The target was an Immunity protein 35 domain-containing protein from an unclassified Novosphingobium, possibly a single domain of it: MSSRRAPIPPLMLELSKLIVQIYRRQTMRRAFASFLVEKEREMGEHLSLAKGPDRLSTGWVFYYQSRAYVETSSINEMLVGHGPVIVADDGRVIEGSSMDRDPEEMLKR

The starting binder was an antibody Fv, numbered here sequentially along each chain: VH: EVKLLESGGGLVKPGGSLKLSCTASGITLDEGRQSWVRQIPEKRLEWVASISSLGKARYPDSVAGRFTISRDNVRNILYLQMSSLRSEDTALYYCARGQFLEYWGQGTLVTVSS VL: DIVMTQAAFSNPVTLGTSASISCRSTKSLVFMGVINALYWYLQKPGQSPQLLIYQASNRASGVPNRFSSSGSGTDFTLRISRVEAEDVGVYYCAQLLEYPYTFGGGTKLEIK

The site had three parts. The first ran from the helical residues Arg41, Glu42 and Met43 of the target into a loop of Gly44, Glu45 and His46. The second ran from helical Ile75, Asn76 and Glu77 into a largely nonpolar loop spanning Met78 to Pro84, and also took in Gln65 and Ala68. The third was the target loop from Ser97 to Arg101.

Every structure and every effect on binding described here was computed, not measured. The starting Fv, which could not be placed reliably on the target, served as the first baseline.

## Design 1: VH 56 and 102

Arginine in place of VH Lys56, together with serine in place of VH Glu102, scored level with the baseline. In this model, VH Arg56 in CDR-H2 hydrogen-bonded to the backbone of target Arg41 and lay against target Met43, while VH Ser102 in CDR-H3 hydrogen-bonded to target Asn76. The baseline offered no dependable contacts for comparison, and these plausible ones brought no gain. Neither swap was kept.

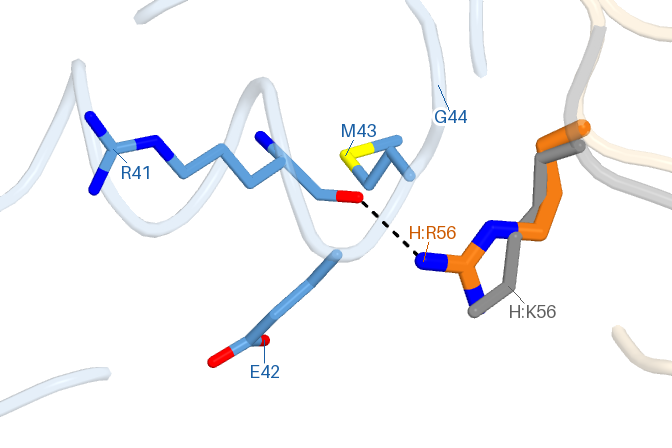
Arginine in place of VH Lys56, with the old side chain in gray, the new one in orange and target Arg41 to Gly44 in blue. Here and below, any dashes link polar atoms that lie close in one sampled model; some don't hold up in repeat predictions, and the text doesn't count them.

## Design 2: VH 31

Lysine in place of VH Glu31, in CDR-H1, was computed to be favorable and became the baseline. The Fv now took up a definite position, although the lysine made no consistent contact with the target. Direct contacts therefore did not explain the gain. Because the site included target Glu42, Glu45 and Glu77, trading a negative charge for a positive one may have eased longer-range repulsion.

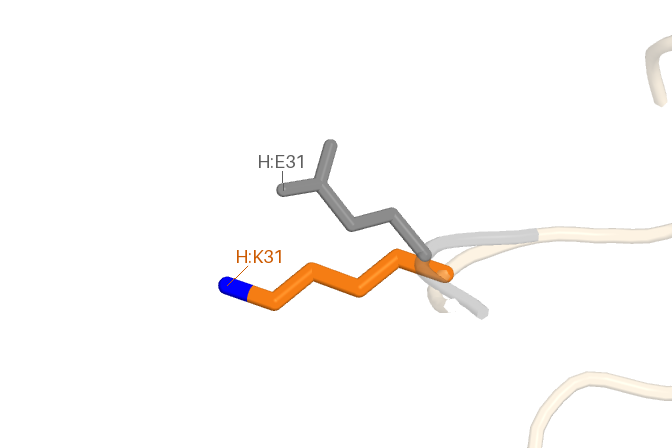
Lysine in place of VH Glu31, with no target residue near enough to draw.

## Design 3: VH 100

Arginine in place of VH Phe100, in CDR-H3, made no appreciable difference. The phenylalanine had rested against target Ile75 and Asn76. Arginine stayed against Asn76 and added a hydrogen bond to it, but gave up Ile75, so a polar gain may have offset a nonpolar loss. The baseline kept phenylalanine.

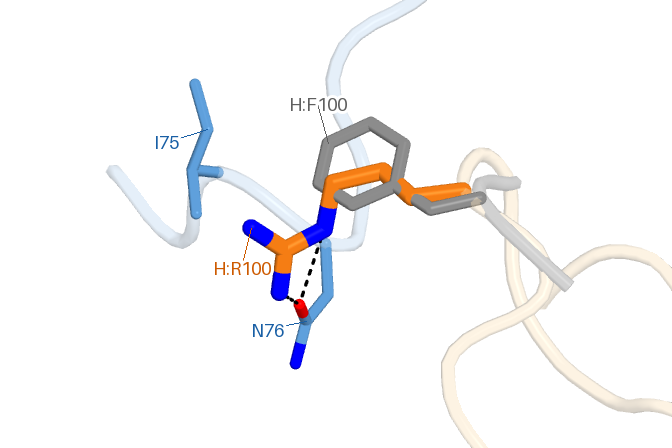
Arginine in place of VH Phe100, beside target Ile75 and Asn76.

## Design 4: VH 53

With threonine in place of VH Ser53, in CDR-H2, the design scored about the same as the baseline. Both residues hydrogen-bonded to target Glu45, as suited two small hydroxyl-bearing side chains, and the extra methyl group apparently added little. Elsewhere, VL Ser28 came into contact with target Met99, without net benefit. The swap was dropped.

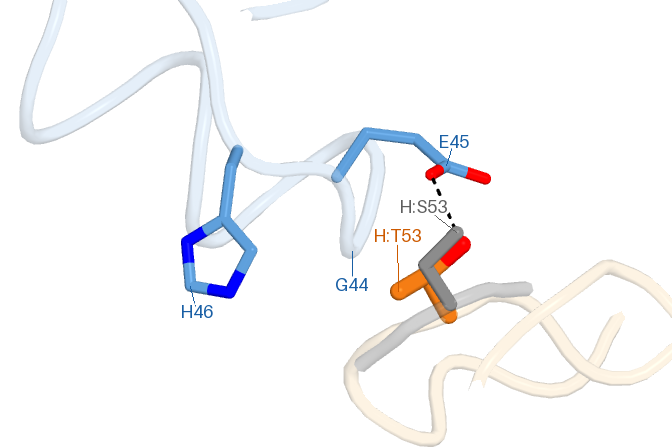
Threonine in place of VH Ser53, shown with target Gly44, Glu45 and His46.

## Design 5: VH 55

Lysine in place of VH Gly55 scored below the baseline and was discarded. The glycine had only grazed target Gly44, yet without it the Fv had no reliable placement. So slight a contact hardly accounted for the loss. Glycine allows backbone angles that other residues resist, and CDR-H2 may have needed that freedom to make its turn.

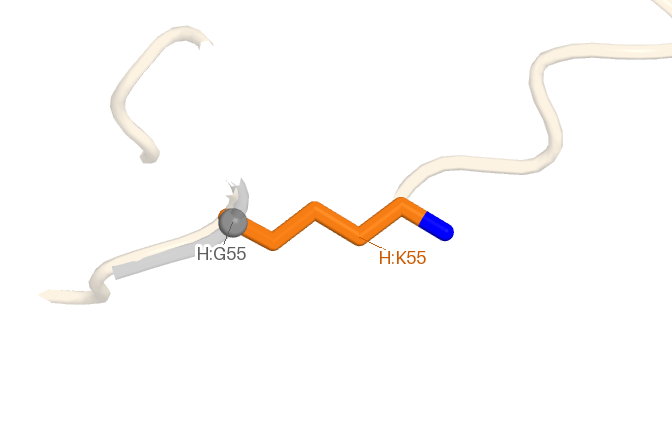
Lysine in place of VH Gly55, with no target residue within drawing range.

## Design 6: VH 52 and 54

Tyrosine in place of VH Ser52 and asparagine in place of VH Leu54 were together computed to be strongly unfavorable. In the baseline, VH Ser52 hydrogen-bonded to the backbone of target Gly44 and sat against Gly44 and Glu45. VH Leu54 formed a main-chain hydrogen bond with the same glycine and lay along target Gly44, Glu45 and His46.

The variant had no credible docked arrangement. Tyrosine may have been too bulky for so close an approach, and asparagine too polar to replace leucine, but this design could not separate the two effects. Both swaps were dropped.

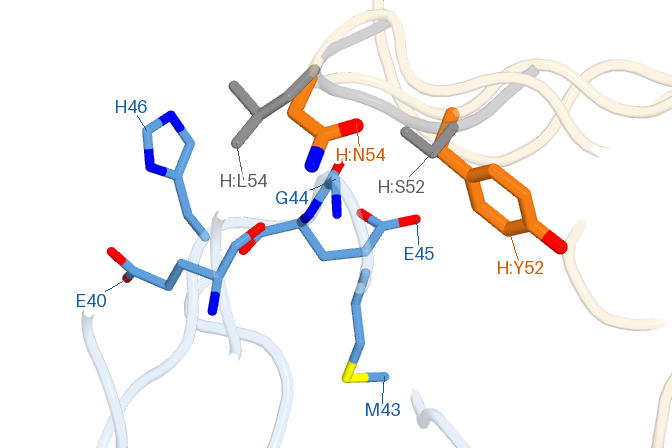
Tyrosine in place of VH Ser52 and asparagine in place of VH Leu54, overlaid on the baseline pose near target Glu40 and Met43 to His46.

## Design 7: VH 54

Isoleucine in place of VH Leu54 scored far below the baseline and was not kept. Leucine's fit along target Gly44 to His46, with its main-chain hydrogen bond, gave way to a complex that could not be modelled with confidence. The two residues match in size and are similarly hydrophobic, which pointed to shape. Isoleucine branches right next to the backbone and may have hindered the pairing with target Gly44.

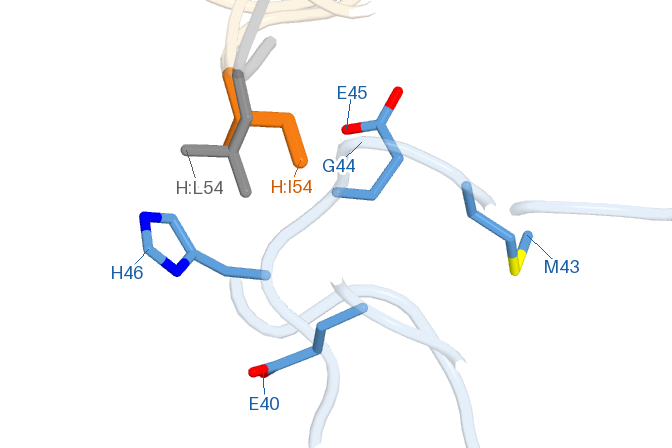
Isoleucine in place of VH Leu54, superimposed on the baseline pose with target Glu40 and Met43 to His46.

## Design 8: VH 53

Lysine in place of VH Ser53 scored above the baseline and was carried forward. Where serine had hydrogen-bonded to target Glu45, lysine formed a salt bridge with target Glu77. Since threonine had changed little here, the likely advantage was a positive charge on a side chain long enough to reach another acidic residue. Across the interface, VL Ser28 gained contact with target Met99, and VL Met32 lost contact with target Tyr63.

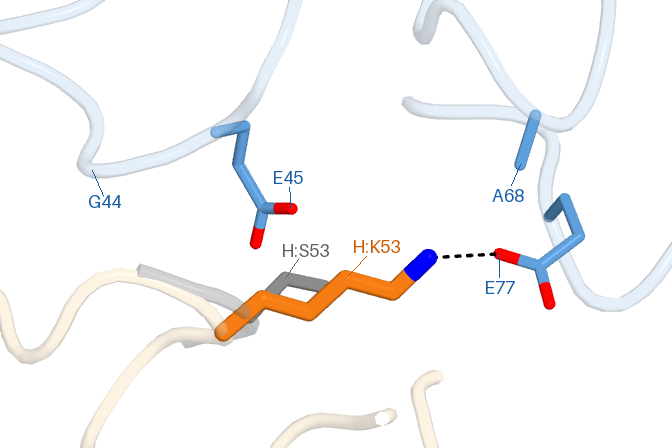
Lysine in place of VH Ser53, among target Gly44, Glu45, Ala68 and Glu77.

## Design 9: VH 56

Leucine in place of VH Lys56 was computed to be highly unfavorable. The lysine had leaned on target Met43, a nonpolar neighbor that might have suited leucine, but the variant lost any dependable placement. Arginine had been tolerated here in Design 1, though with another swap and on an earlier baseline. The position therefore seemed to favor a long, positively charged side chain near this acidic stretch of the target. Lysine stayed.

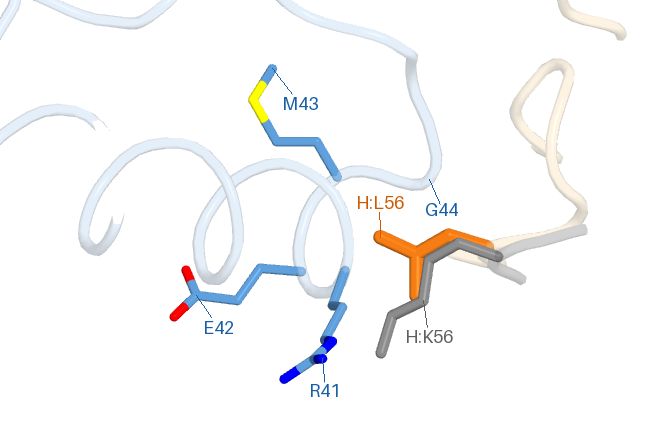
Leucine in place of VH Lys56, next to target Arg41, Glu42, Met43 and Gly44.

## Design 10: VH 99

Asparagine in place of VH Gln99, in CDR-H3, was computed to be favorable and joined the baseline. Glutamine had only skimmed target Asn76 to Leu79, whereas asparagine hydrogen-bonded to the backbone of target Asn76. Shortening the side chain by one methylene probably set the amide at a better distance, with less flexibility to give up. VL Met32 also regained its contact with target Tyr63.

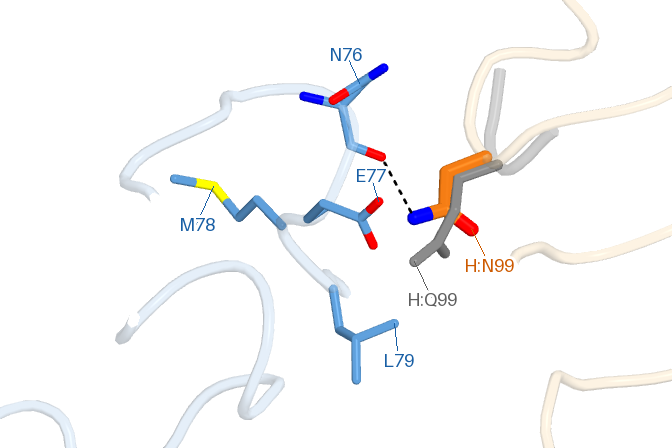
Asparagine in place of VH Gln99, alongside target Asn76, Glu77, Met78 and Leu79.

## Design 11: VL 32

Leucine in place of VL Met32, in CDR-L1, scored on a par with the baseline. Methionine had rested on target Tyr63. Leucine instead settled against target Pro84 and Ser98 and made a main-chain hydrogen bond with Ser98. The two sets of contacts were apparently of similar worth, and the baseline was left unchanged.

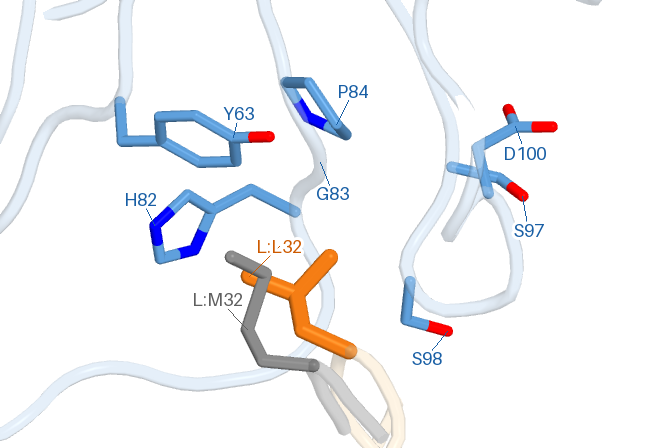
Leucine in place of VL Met32, with target residues including Tyr63, Pro84 and Ser98.

## Design 12: VH 31 and 58

A design with arginine in place of VH Lys31 and histidine in place of VH Arg58 scored below the baseline. At VH 31, both side chains merely brushed target Glu77. VH Arg58 had hydrogen-bonded to the backbone of target Glu42, while the shorter, mostly uncharged histidine made only glancing contact with target Glu42 and Met43. That lost bond was the likelier cause, although neither swap was tested alone. Neither was retained.

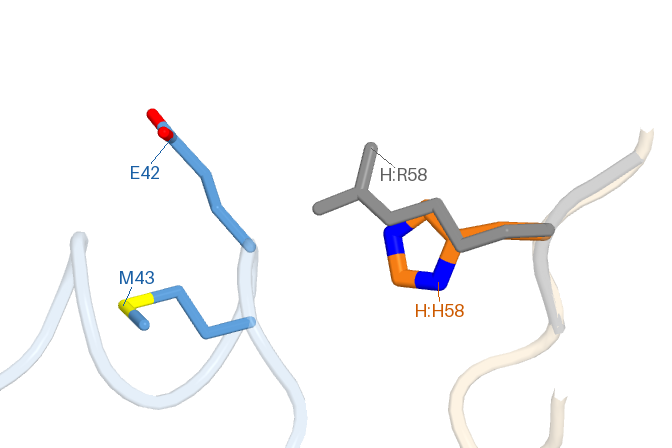
Histidine in place of VH Arg58, near target Glu42 and Met43.

## Design 13: VL 30 and 32

Phenylalanine in place of VL Val30, combined with leucine in place of VL Met32, scored above the baseline, and both swaps were kept. VL Leu32 again left target Tyr63 for Pro84 and Ser98, including the main-chain hydrogen bond. VL Phe30, like the valine, lay only at the fringe of target Ser98 and Met99, and added a faint touch on Arg101. Nearby, VL Phe31 gained contact with target Met78, while VL Ser28 lost target Met99.

Leucine alone had been neutral on the same baseline, so the gain required the new phenylalanine, either by itself or in partnership with leucine. Given its sparse contacts, the ring may have acted by adjusting how CDR-L1 sat.

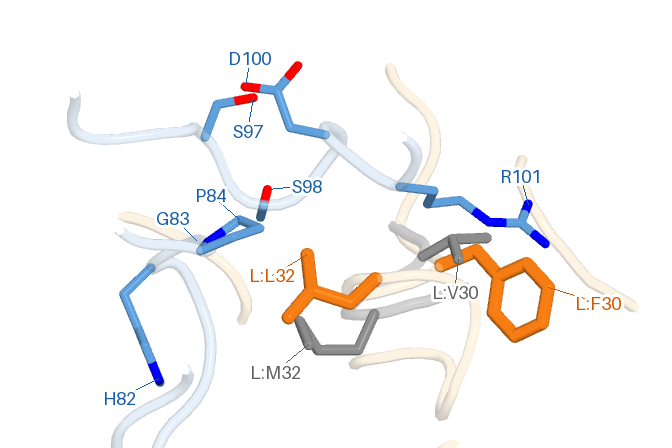
Phenylalanine in place of VL Val30 and leucine in place of VL Met32, with target residues including Pro84, Ser98 and Arg101.

## Design 14: isoleucine at VL 31

Isoleucine in place of VL Phe31 scored far below the baseline and was rejected. The phenyl ring had nestled against target Met78, Val80, Gly81, His82 and Ser98, bridging two loops. With isoleucine, no trustworthy complex emerged. A smaller, branched side chain presumably could not cover the same surface.

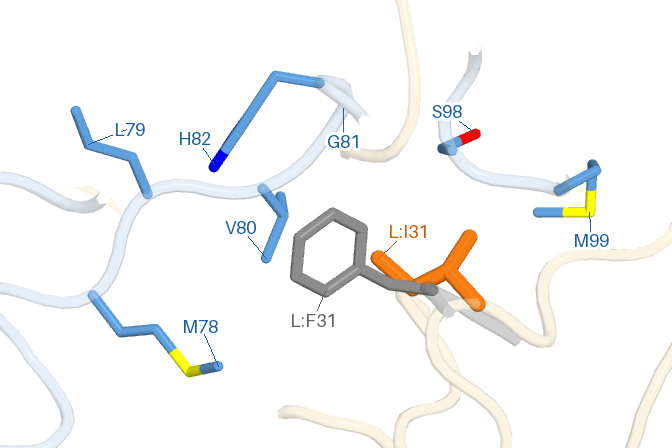
Isoleucine in place of VL Phe31, laid onto the baseline pose with target Met78 to His82, Ser98 and Met99.

## Design 15: methionine at VL 31

Methionine in place of VL Phe31 was computed to be strongly unfavorable. Although longer and more flexible than isoleucine, it too left the Fv without a settled position. This suggested that hydrophobicity was not enough, and that the surface around target Val80, Gly81 and His82 called for a broad, flat ring. Phenylalanine remained.

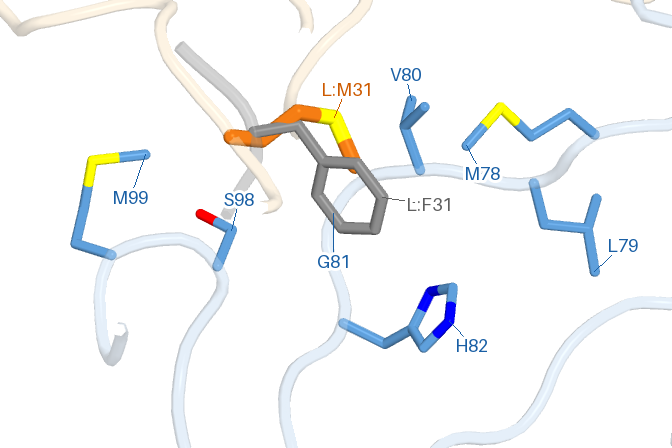
Methionine in place of VL Phe31, overlaid on the baseline pose beside target Met78 to His82, Ser98 and Met99.

## Design 16: threonine at VL 31

With threonine in place of VL Phe31, the design scored far below the baseline. This complex could still be modelled, but of the ring's partners the small, polar threonine kept only target Val80. VL Leu32 lost target Pro84 and its main-chain bond to Ser98, and VH Lys53 no longer lay against target Glu45. New contacts from VL Lys27 to target Met99 and from VL Leu32 to target Met78 did not compensate. The ring thus seemed to help position other parts of the interface, and the swap was dropped.

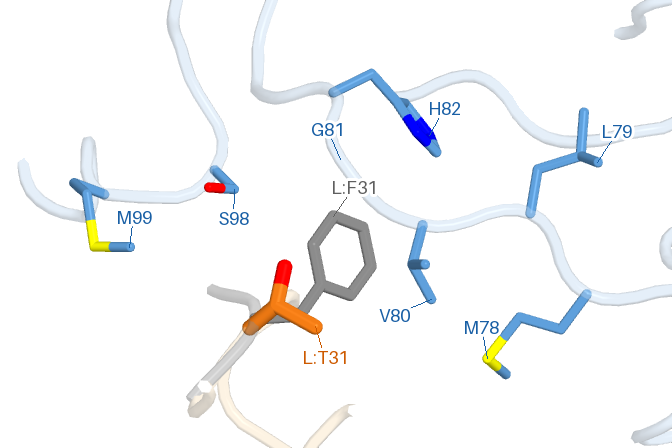
Threonine in place of VL Phe31, shown with target Met78 to His82, Ser98 and Met99.

## The best design

Design 13 was the best overall and scored far above the starting Fv. It carried Lys31, Lys53 and Asn99 in VH, and Phe30 and Leu32 in VL.

Its sequence was: VH: EVKLLESGGGLVKPGGSLKLSCTASGITLDKGRQSWVRQIPEKRLEWVASISKLGKARYPDSVAGRFTISRDNVRNILYLQMSSLRSEDTALYYCARGNFLEYWGQGTLVTVSS VL: DIVMTQAAFSNPVTLGTSASISCRSTKSLFFLGVINALYWYLQKPGQSPQLLIYQASNRASGVPNRFSSSGSGTDFTLRISRVEAEDVGVYYCAQLLEYPYTFGGGTKLEIK

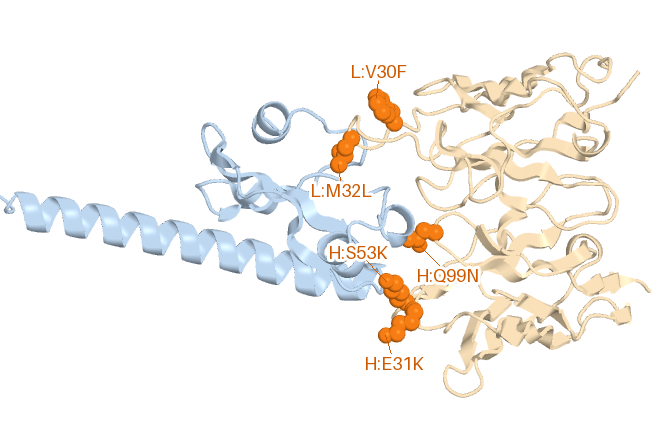
The whole final complex, with the target in pale blue, the binder in pale orange and the side chains that differ from the start as orange spheres.

## What the target wanted

Along target Glu42 to His46, the predictions favored a CDR-H2 that engaged the backbone. This meant a small serine at VH 52, leucine at VH 54, glycine at VH 55, a long basic residue at VH 56 and probably arginine at VH 58. Lysine was favored at VH 53, where it reached target Glu77, and over glutamate at VH 31. In CDR-H3, the short amide of VH Asn99 suited the backbone of target Asn76, while VH 100 accepted phenylalanine or arginine.

Against the target loops around Val80 and Ser98, the predictions favored an aromatic ring at VL 31, flanked by the pair VL Phe30 and Leu32. The modelled interface also included VL Ile35 on target Met78, VL Gln55 on target Ile75, and VL Leu97 on target Val80 and Gly81, although these positions were never varied.

The predictions argued against replacing the VL Phe31 ring with a nonaromatic side chain, putting lysine at VH 55 or leucine at VH 56, and changing VH Leu54 even to its isomer. They favored positive charge only at particular positions, and at the key nonpolar contacts they favored a matching shape over hydrophobicity alone.